Student: Let's start with the surface of the target that the binder covers. The target is ribosomal silencing factor RsfS from Eubacteriales, and the binder is an antibody Fv, a paired VH and VL.
Target sequence: MELNDRQIVELACKTLAEKKAVDIKIIEVVGMTDITDYFIVCSGRSMPQVKALCENLEEKMEENGVFARRKEGAETGRWIVIDYLNVVVHIFHHETREFYQLDKLWNNGNNVVDYGE
Starting binder, VH then VL: VH: EVQLVQSGPELKKPGASVKVSCKASGYTSEFGFINWVRQAPGQGLEWMGWIIAANYKPTYADDFKGRFVFSLDTSVSTAYLQISSLKAEDTAVYYCERVFPYPNWGQGTLVTVSS VL: DIQVTQSPSSLSASVGDRVTITCITSTDEDSPVNWYQQKPGKVPKLLISGARLLEPGVPSRFSGSGSGTDFTLTISSLQPEDVATYYCLQNGSLRRTFGQGTKVEIK

In silico complex, binder last:
């Protein structure tokens, strides 16, 4: 069975939370960009944890038949992007996230949800 | 490894226009932004604004609203800075900076405006 | 307008000296600062992101600290290759602001 976009978001967020990702946010970006429908934004506390979050997420998604179209920045441990078509996951080192404030940049006032609140 | 290549130096008269290019060699990401930074001779760095790759939306610093236009052409992996109605005080080195996946800077483009 | 103020504007120190550069921001609602190094005749290079994160390949004698509106770049033992102008940069939701720079020289 194929997962729909909301199921993909839930699987990704659940996996990231189980692996101790910090401050997981879901941002609906329909109408703000053509590249995707959802961003998921989260943090790791260290560069190794950021890389591990990416590896664990990919493993879990693949076990469920969901494959990334592309992955960028995986070697950095600072800012990794995993493109699941209508869902794009941003995994940051917490200091890099704090500097760029991506979730504030894409916030329109009612399109951001904290996961696990 | 920095692989942003900017167009060559420009000598212009007041009132002319210039278009500076900033080409990424190889792959270009949709998930970051391109900053433009000015440095007048002997002066510090001055942030001019950015353009967001995901929606092509520019943001300009207050001093750069008007005569300065940022654009992207993703088919050739190139960002552009256009300056119209050039003034002598526009003489500077203009840098592009890409922050994702790695922060890197173009080599700078000297624009000289003199009569 | 948002202001980011560095001090000192220039300094001269001996090899081996501890050097401290400060960056004061006008608002604590924006990000911590990044620190950039620009050696003479070269393009700027990111040294420290988000106040504290040392970039790969940057010598460990560089460190960053601070929070709120007060940030510090420290060079624990100045070396000849550290001659440069140093800039802090604060990111906000609609703007980024460079400090005016601190020129570091060897006596």
Which parts of the target does it cover, and how do we know?

Tutor: Everything here, structures and outcomes alike, comes from a prediction model; no assay has measured any of it. I write binder residues with H: or L:, numbered straight along each chain, and target residues without a prefix.

The heavy chain covers a strand patch (Arg70, Glu72, Trp79, Val81, Asp83, Val88), the loop residues Thr33 and Ile35, and the helix residues Tyr100, Leu105 and Trp106. The light chain sits mainly over Glu95, Glu98 and Phe99, with Met47, Arg78 and His93 at its edge. So the surface is greasy and aromatic in the middle, with charges around it.

Student: The first design carries L:S31R in CDR-L1 and L:N91M in CDR-L3. How does it fare?

Tutor: The pair is predicted to be tolerated, with no real change, so the working design stays as it was. L:Ser31 touches Phe99; L:Arg31 turns to Gln101 with a hydrogen bond, but comes close to Lys104, a like charge. L:Asn91 loses its hydrogen bond to the backbone of Phe99, while L:Met91 touches both Phe99 and Tyr100. Gains and losses may roughly cancel.

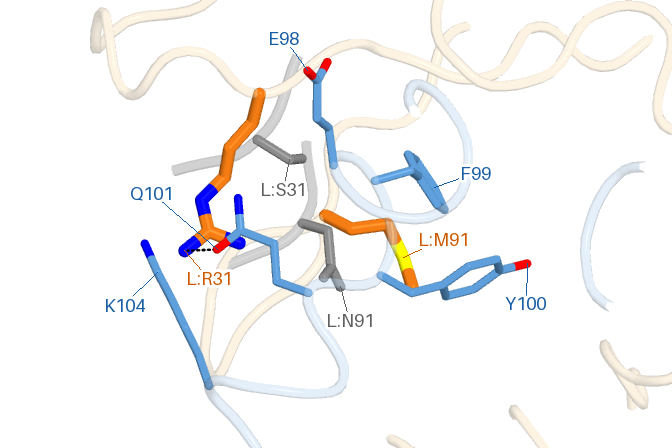
L:S31R and L:N91M near Glu98, Phe99, Tyr100, Gln101 and Lys104, with old side chains gray, new ones orange and target residues blue. Only one of the repeated predictions is pictured each time, with dashes for its possible hydrogen bonds; only those that persist from model to model count as bonds in the text.

Student: Next, two CDR-L2 mutations: L:R52S and L:E55Q.

Tutor: Predicted binding is weaker, and neither is kept. L:Ser52 gains a hydrogen bond to Glu95, which L:Arg52 hardly contacts. L:Glu55 has a salt bridge with Arg78; L:Gln55 has only a hydrogen bond there. Losing a charge opposite an arginine is a plausible cause, though the two mutations came together.

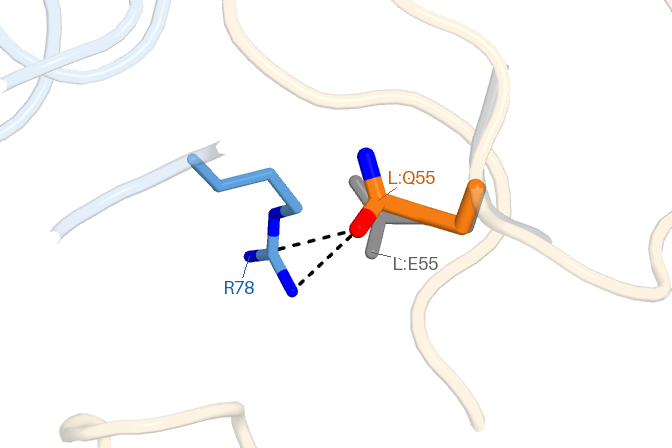
L:E55Q beside Arg78.

Student: What about H:F31I in CDR-H1 with H:N55S in CDR-H2?

Tutor: Strongly disfavored by the calculation; the working design is unchanged. H:Phe31 spans Ile35, Arg70, Glu72, Val81, Asp83 and Val88, and H:Asn55 rests against Trp106. The model can't place the new version reliably, so there are no new contacts to compare. The smaller, non-aromatic isoleucine may fill that broad patch less well, but the pair isn't separated.

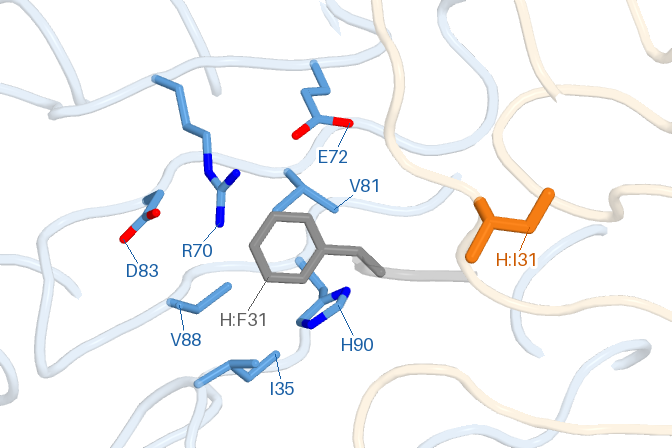
H:F31I, laid onto the earlier design's pose, near Ile35, Arg70, Glu72, Val81, Asp83, Val88 and His90.

Student: Then H:N55Q, together with L:E55I?

Tutor: The pair is predicted to be highly damaging, and it is dropped. Again the model gives no trustworthy placement. What is at stake is H:Asn55 against Trp106 and the salt bridge from L:Glu55 to Arg78. Isoleucine can't supply that charge, which may matter; the part played by H:N55Q stays unknown.

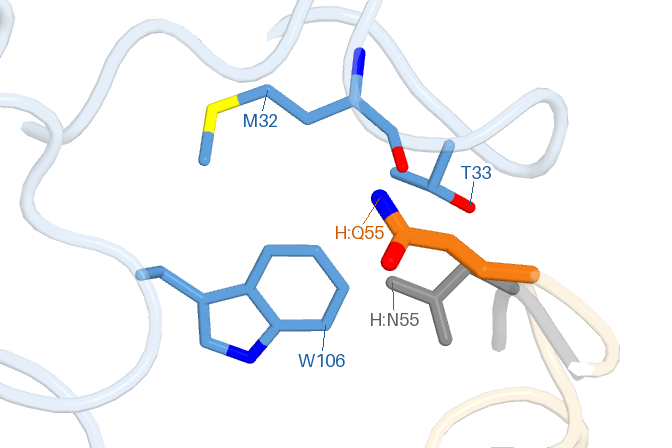
H:N55Q, laid onto the earlier design's pose, near Met32, Thr33 and Trp106.

Student: The next design combines H:I52L in CDR-H2 with L:A51T and L:E55Q in CDR-L2.

Tutor: A plain predicted loss, so none is carried forward. H:Ile52 touches Leu105 and Trp106; H:Leu52 keeps only Leu105. L:Gln55 has little contact with Arg78 and no salt bridge. L:51 has no steady contact before or after. The lost charge pairing is a likely contributor, but the trio can't be untangled.

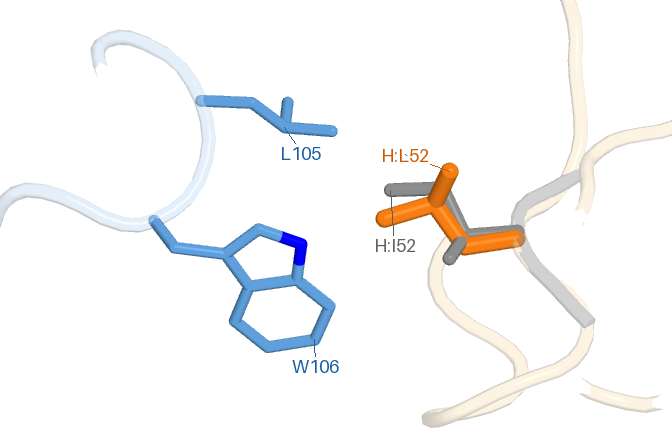
H:I52L near Leu105 and Trp106.

Student: Now H:Y27K in CDR-H1 and H:A54N in CDR-H2.

Tutor: The predicted effect is strongly negative, and the working design stands. H:Tyr27 hydrogen-bonds to Arg70 and Glu72 and lies against Glu72; H:Lys27 just grazes Arg70, a like charge. H:Ala54 has a backbone hydrogen bond to Thr33 and touches Ile35 and Trp106, all of which H:Asn54 loses. A polar side chain may suit that greasy spot poorly. Which mutation costs more is unclear.

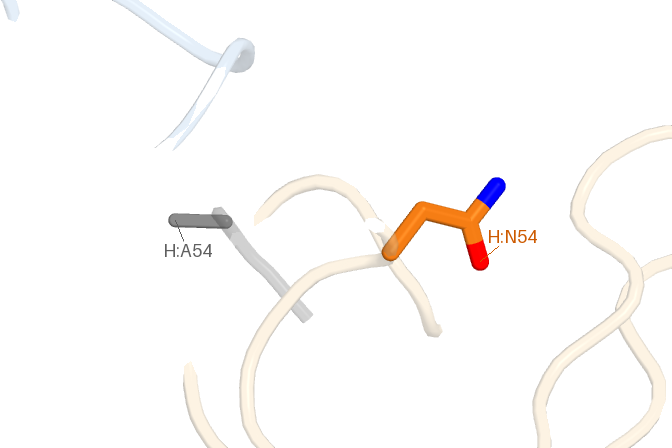
H:A54N, with the old binder laid onto the new pose and no target residue close enough to be drawn.

Student: How about H:V99G in CDR-H3, with L:E29D and L:D30L in CDR-L1?

Tutor: Predicted binding is much weaker; all three are set aside. H:Val99 sits against Tyr100. H:Gly99 has no side chain to do that, though its backbone hydrogen-bonds to Tyr100. The light-chain pair goes from faint contact to none that is steady. Lost greasy contact at H:99 is a reasonable suspect, not a proven one.

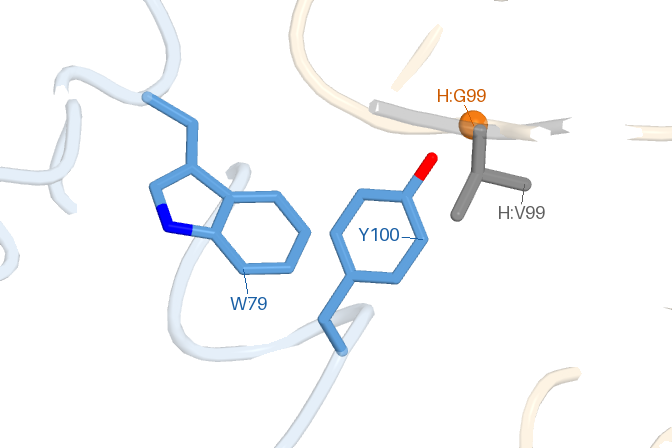
H:V99G near Trp79 and Tyr100.

Student: Two light-chain mutations come next: L:P32Y in CDR-L1 and L:R96K in CDR-L3.

Tutor: Tolerated, by the prediction: about level, so the working design isn't replaced. L:Tyr32 still touches Glu98, and L:Lys96 still touches Phe99. The lysine also keeps arginine's positive charge, which fits the flat result.

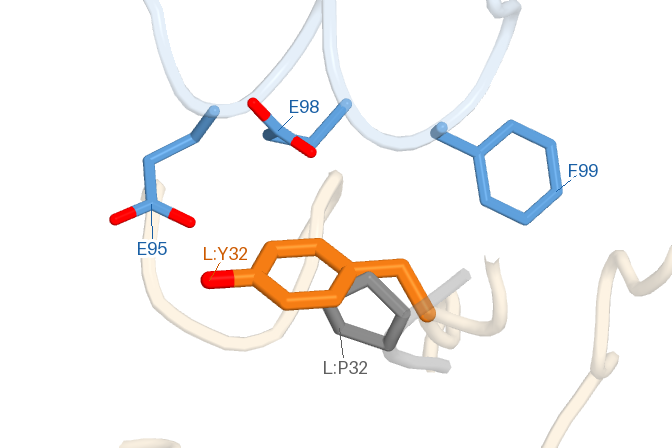
L:P32Y near Glu95, Glu98 and Phe99.

Student: And H:A54V in CDR-H2 with H:Y102N in CDR-H3?

Tutor: Strongly damaging in the prediction, and not adopted. H:Val54 keeps the backbone hydrogen bond to Thr33 and the contact with Ile35, but loses Trp106. H:Tyr102 hydrogen-bonds to Glu75 and touches Thr76; H:Asn102 has only faint contact there. The smaller asparagine may reach less of the surface, but either mutation could carry the loss.

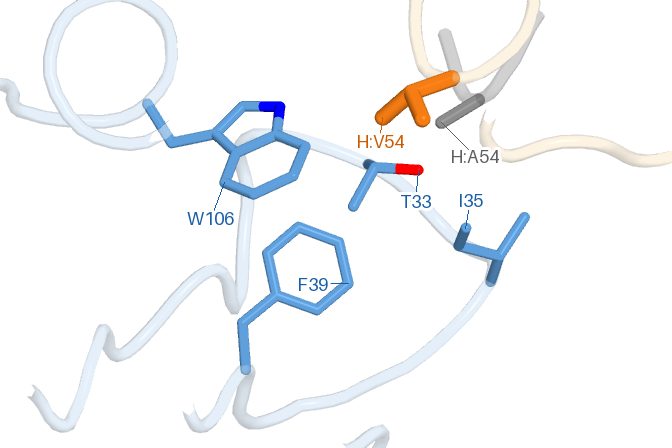
H:A54V near Thr33, Ile35, Phe39 and Trp106.

Student: The next design has H:K57R in CDR-H2, L:R52S in CDR-L2 and L:S93N in CDR-L3.

Tutor: Predicted to be advantageous: a plain gain, and all three mutations join the working design. L:Ser52 hydrogen-bonds to Glu95. L:Asn93 hydrogen-bonds to Lys104, where L:Ser93 only brushes Gln101 and Leu105. H:57 has no steady contact either way. The new polar contacts may help, but no single mutation can take the credit. L:R52S also appeared in the weaker pair with L:E55Q, so it isn't harmful in every setting.

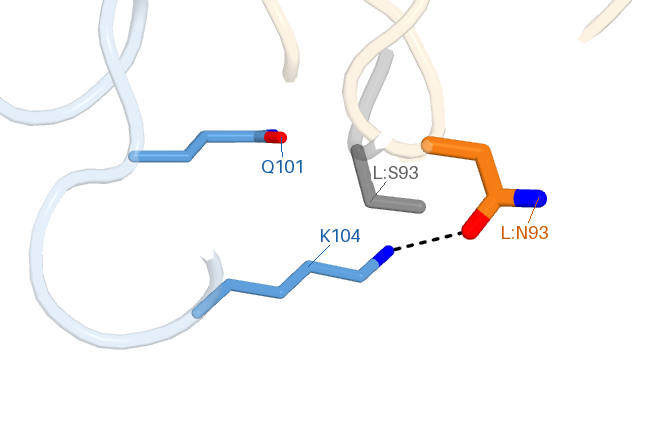
L:S93N near Gln101 and Lys104.

Student: From there, H:F33D in CDR-H1, L:S52A in CDR-L2 and L:R96N in CDR-L3.

Tutor: A large predicted loss, so the working design holds. H:Phe33 now touches Trp79, Tyr100 and Leu105, and H:Asp33 loses all three. L:Ala52 gives up the hydrogen bond to Glu95, and L:Asn96 nearly loses Phe99. A charged side chain in a greasy, aromatic pocket is a likely problem, though three changes are mixed here.

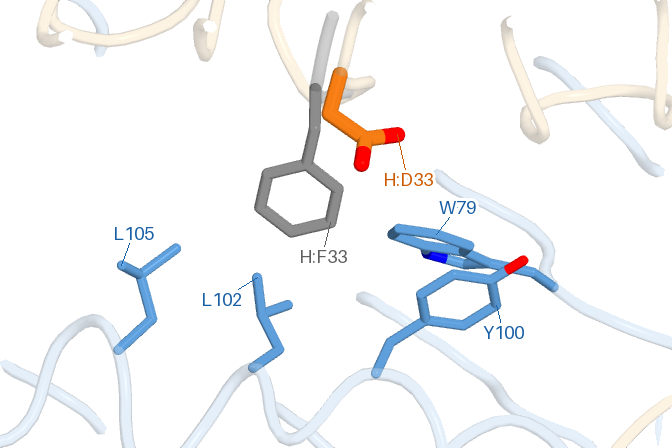
H:F33D near Trp79, Tyr100, Leu102 and Leu105.

Student: What happens with H:E30K in CDR-H1, H:F100T in CDR-H3 and L:E55Q in CDR-L2?

Tutor: The calculation disfavors the trio, plainly though not drastically, and it goes no further. H:Lys30 keeps Ile35 but loses the salt bridge with Arg70, now a like charge. H:Phe100 covers Glu72, Trp79 and Val81; H:Thr100 only skims Trp79. L:Gln55 loses the salt bridge with Arg78. Two lost charge pairs and a lost aromatic could all contribute.

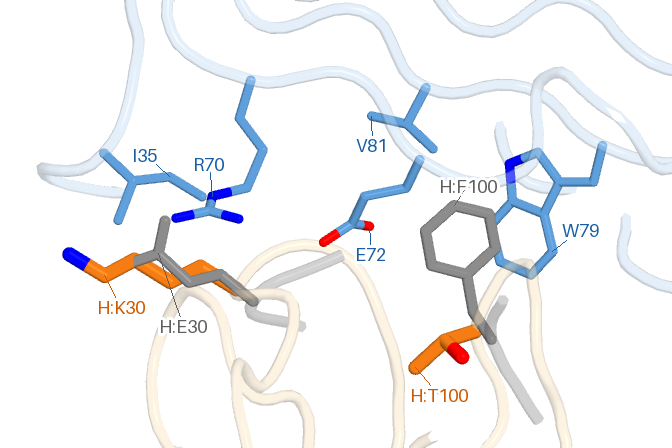
H:E30K and H:F100T near Ile35, Arg70, Glu72, Trp79 and Val81.

Student: And H:E30K again, now with H:I52L and H:F100S?

Tutor: Weaker predicted binding once more, by a plain margin; nothing is kept. The salt bridge with Arg70 goes, H:Leu52 loses Trp106, and H:Ser100 has only slight contact with Glu72 and Trp79. Small, polar serine is a poor stand-in for phenylalanine's greasy contact, which may explain part of the loss.

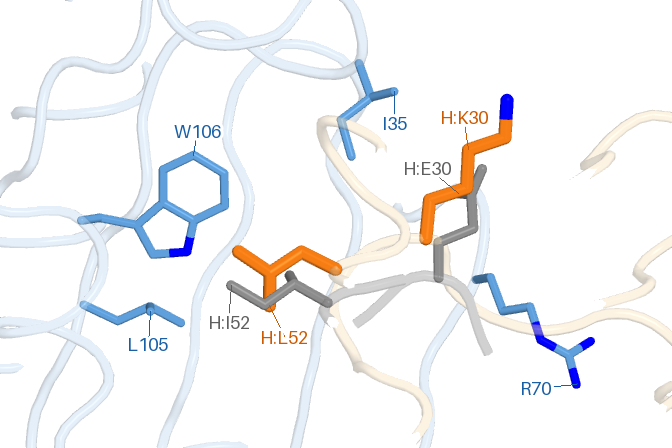
H:E30K and H:I52L near Ile35, Arg70, Leu105 and Trp106.

Student: Next come H:F31V and H:F33L in CDR-H1, plus L:L54Y in CDR-L2.

Tutor: Highly damaging, according to the prediction, so the working design remains. H:Val31 shifts to Phe39, Val81 and His90, losing Ile35, Arg70 and Glu72. H:Leu33 loses Trp79 and Tyr100 and has only light contact with Leu102 and Leu105. L:Tyr54 gains a backbone hydrogen bond to Arg78, evidently not enough. Losing two aromatic rings is the likeliest reason.

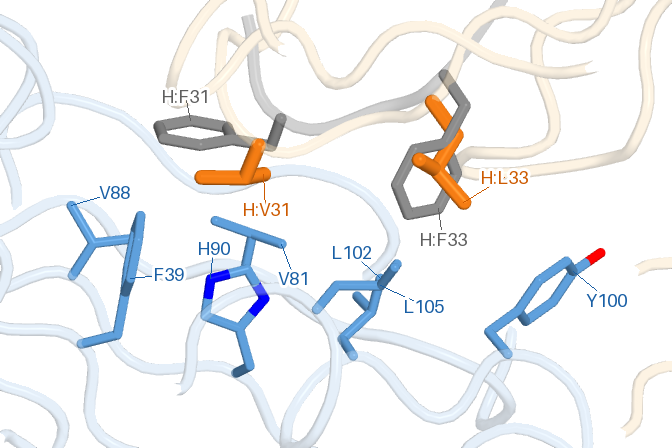
H:F31V and H:F33L near Phe39, Val81, Val88, His90, Tyr100, Leu102 and Leu105.

Student: How does H:F33W do alongside H:F100I?

Tutor: The predicted effect is strongly negative, and neither is retained. H:Trp33 keeps Tyr100 and Leu105 but not Trp79. H:Ile100 keeps Trp79 but loses Glu72 and Val81. H:Tyr27 and H:Ser29 also lose their contacts with Glu72. The missing ring at H:100 may be to blame, but this design alone can't clear H:Trp33.

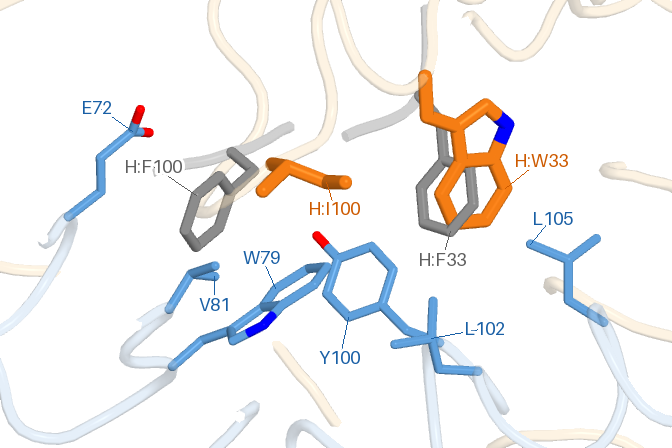
H:F33W and H:F100I near Glu72, Trp79, Val81, Tyr100, Leu102 and Leu105.

Student: Then H:F33W with L:N91Q in CDR-L3?

Tutor: Favored by the calculation, a plain gain, and both mutations enter the working design. H:Trp33 holds Trp79, Tyr100 and Leu105, as H:Phe33 does. L:Gln91 touches Phe99 and Tyr100 and moves its hydrogen bond to the backbone of Tyr100. L:Asn93 loses its hydrogen bond to Lys104, so that bond isn't essential to the gain. Tryptophan's larger aromatic surface may help, but the two mutations aren't separated.

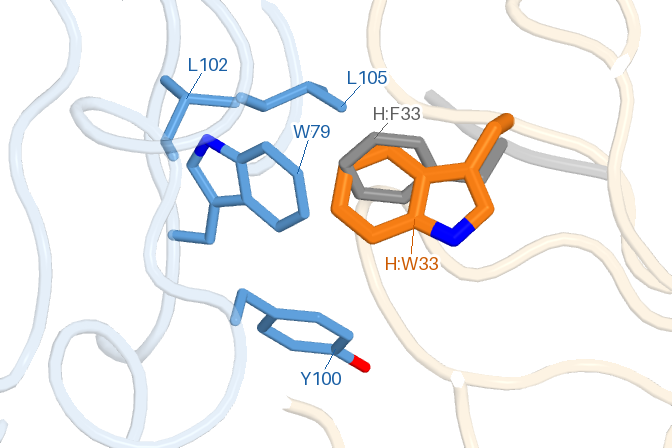
H:F33W near Trp79, Tyr100, Leu102 and Leu105.

Student: And H:F100L in CDR-H3, with L:Q90S and L:N93Y in CDR-L3?

Tutor: Predicted binding is far weaker, so these are left out. H:Leu100 keeps Trp79 and Val81 but loses Glu72. Nearby, H:Glu30 loses its salt bridge with Arg70 and H:Phe31 loses Ile35. L:Ser90 and L:Tyr93 have no steady contact. Leucine is greasy but not aromatic, which may be why it falls short; the light-chain changes leave doubt.

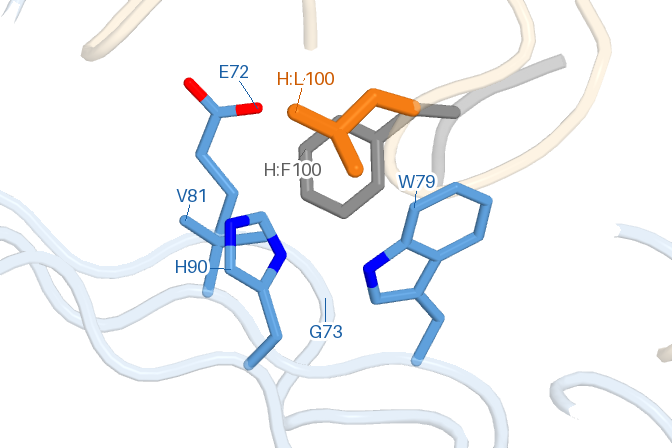
H:F100L near Glu72, Gly73, Trp79, Val81 and His90.

Student: Which design is best overall, then?

Tutor: The working design with H:F33W, H:K57R, L:R52S, L:N91Q and L:S93N, a plain predicted gain over the start.
Final binder, VH then VL: VH: EVQLVQSGPELKKPGASVKVSCKASGYTSEFGWINWVRQAPGQGLEWMGWIIAANYRPTYADDFKGRFVFSLDTSVSTAYLQISSLKAEDTAVYYCERVFPYPNWGQGTLVTVSS VL: DIQVTQSPSSLSASVGDRVTITCITSTDEDSPVNWYQQKPGKVPKLLISGASLLEPGVPSRFSGSGSGTDFTLTISSLQPEDVATYYCLQQGNLRRTFGQGTKVEIK

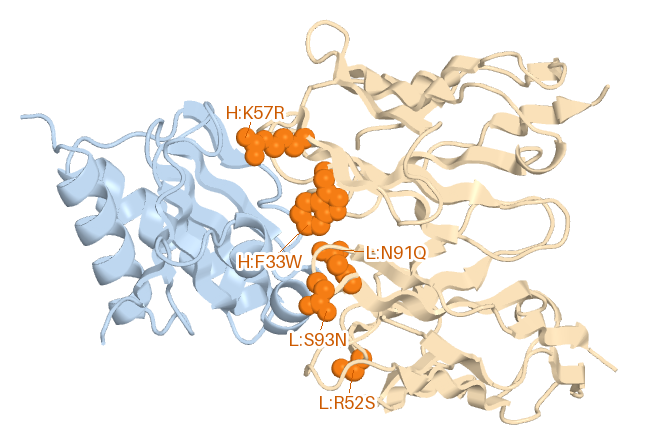
The whole final complex, target pale blue and binder pale orange, with the side chains that differ from the start as orange spheres.

Student: So what does this target want from a binder?

Tutor: The predictions favor aromatic side chains at H:31, H:33 and H:100, set against the strand patch and the Tyr100–Leu105 helix. Every non-aromatic replacement tried there sits in a weaker design, always alongside other changes. At H:33, tryptophan works beside H:Phe100 but not beside H:Ile100.

Around that core, they favor acids facing the arginines: H:Glu30 to Arg70 and L:Glu55 to Arg78. Every design that removes either one is weaker. H:Tyr27, small H:Ala54, H:Ile52, H:Asn55 and H:Val99 also look worth keeping, with less certainty about each.

The light chain has more freedom. L:91 accepts methionine or glutamine against Phe99 and Tyr100, L:32 accepts tyrosine, and L:96 accepts lysine, while asparagine at L:96 appears only in a much weaker design. A small polar residue at L:52 can reach Glu95.

What to avoid is a charge in the aromatic pocket, a lysine facing Arg70, and trimming the heavy chain's large greasy contacts. Because mutations were nearly always combined, these are leanings, best checked one mutation at a time.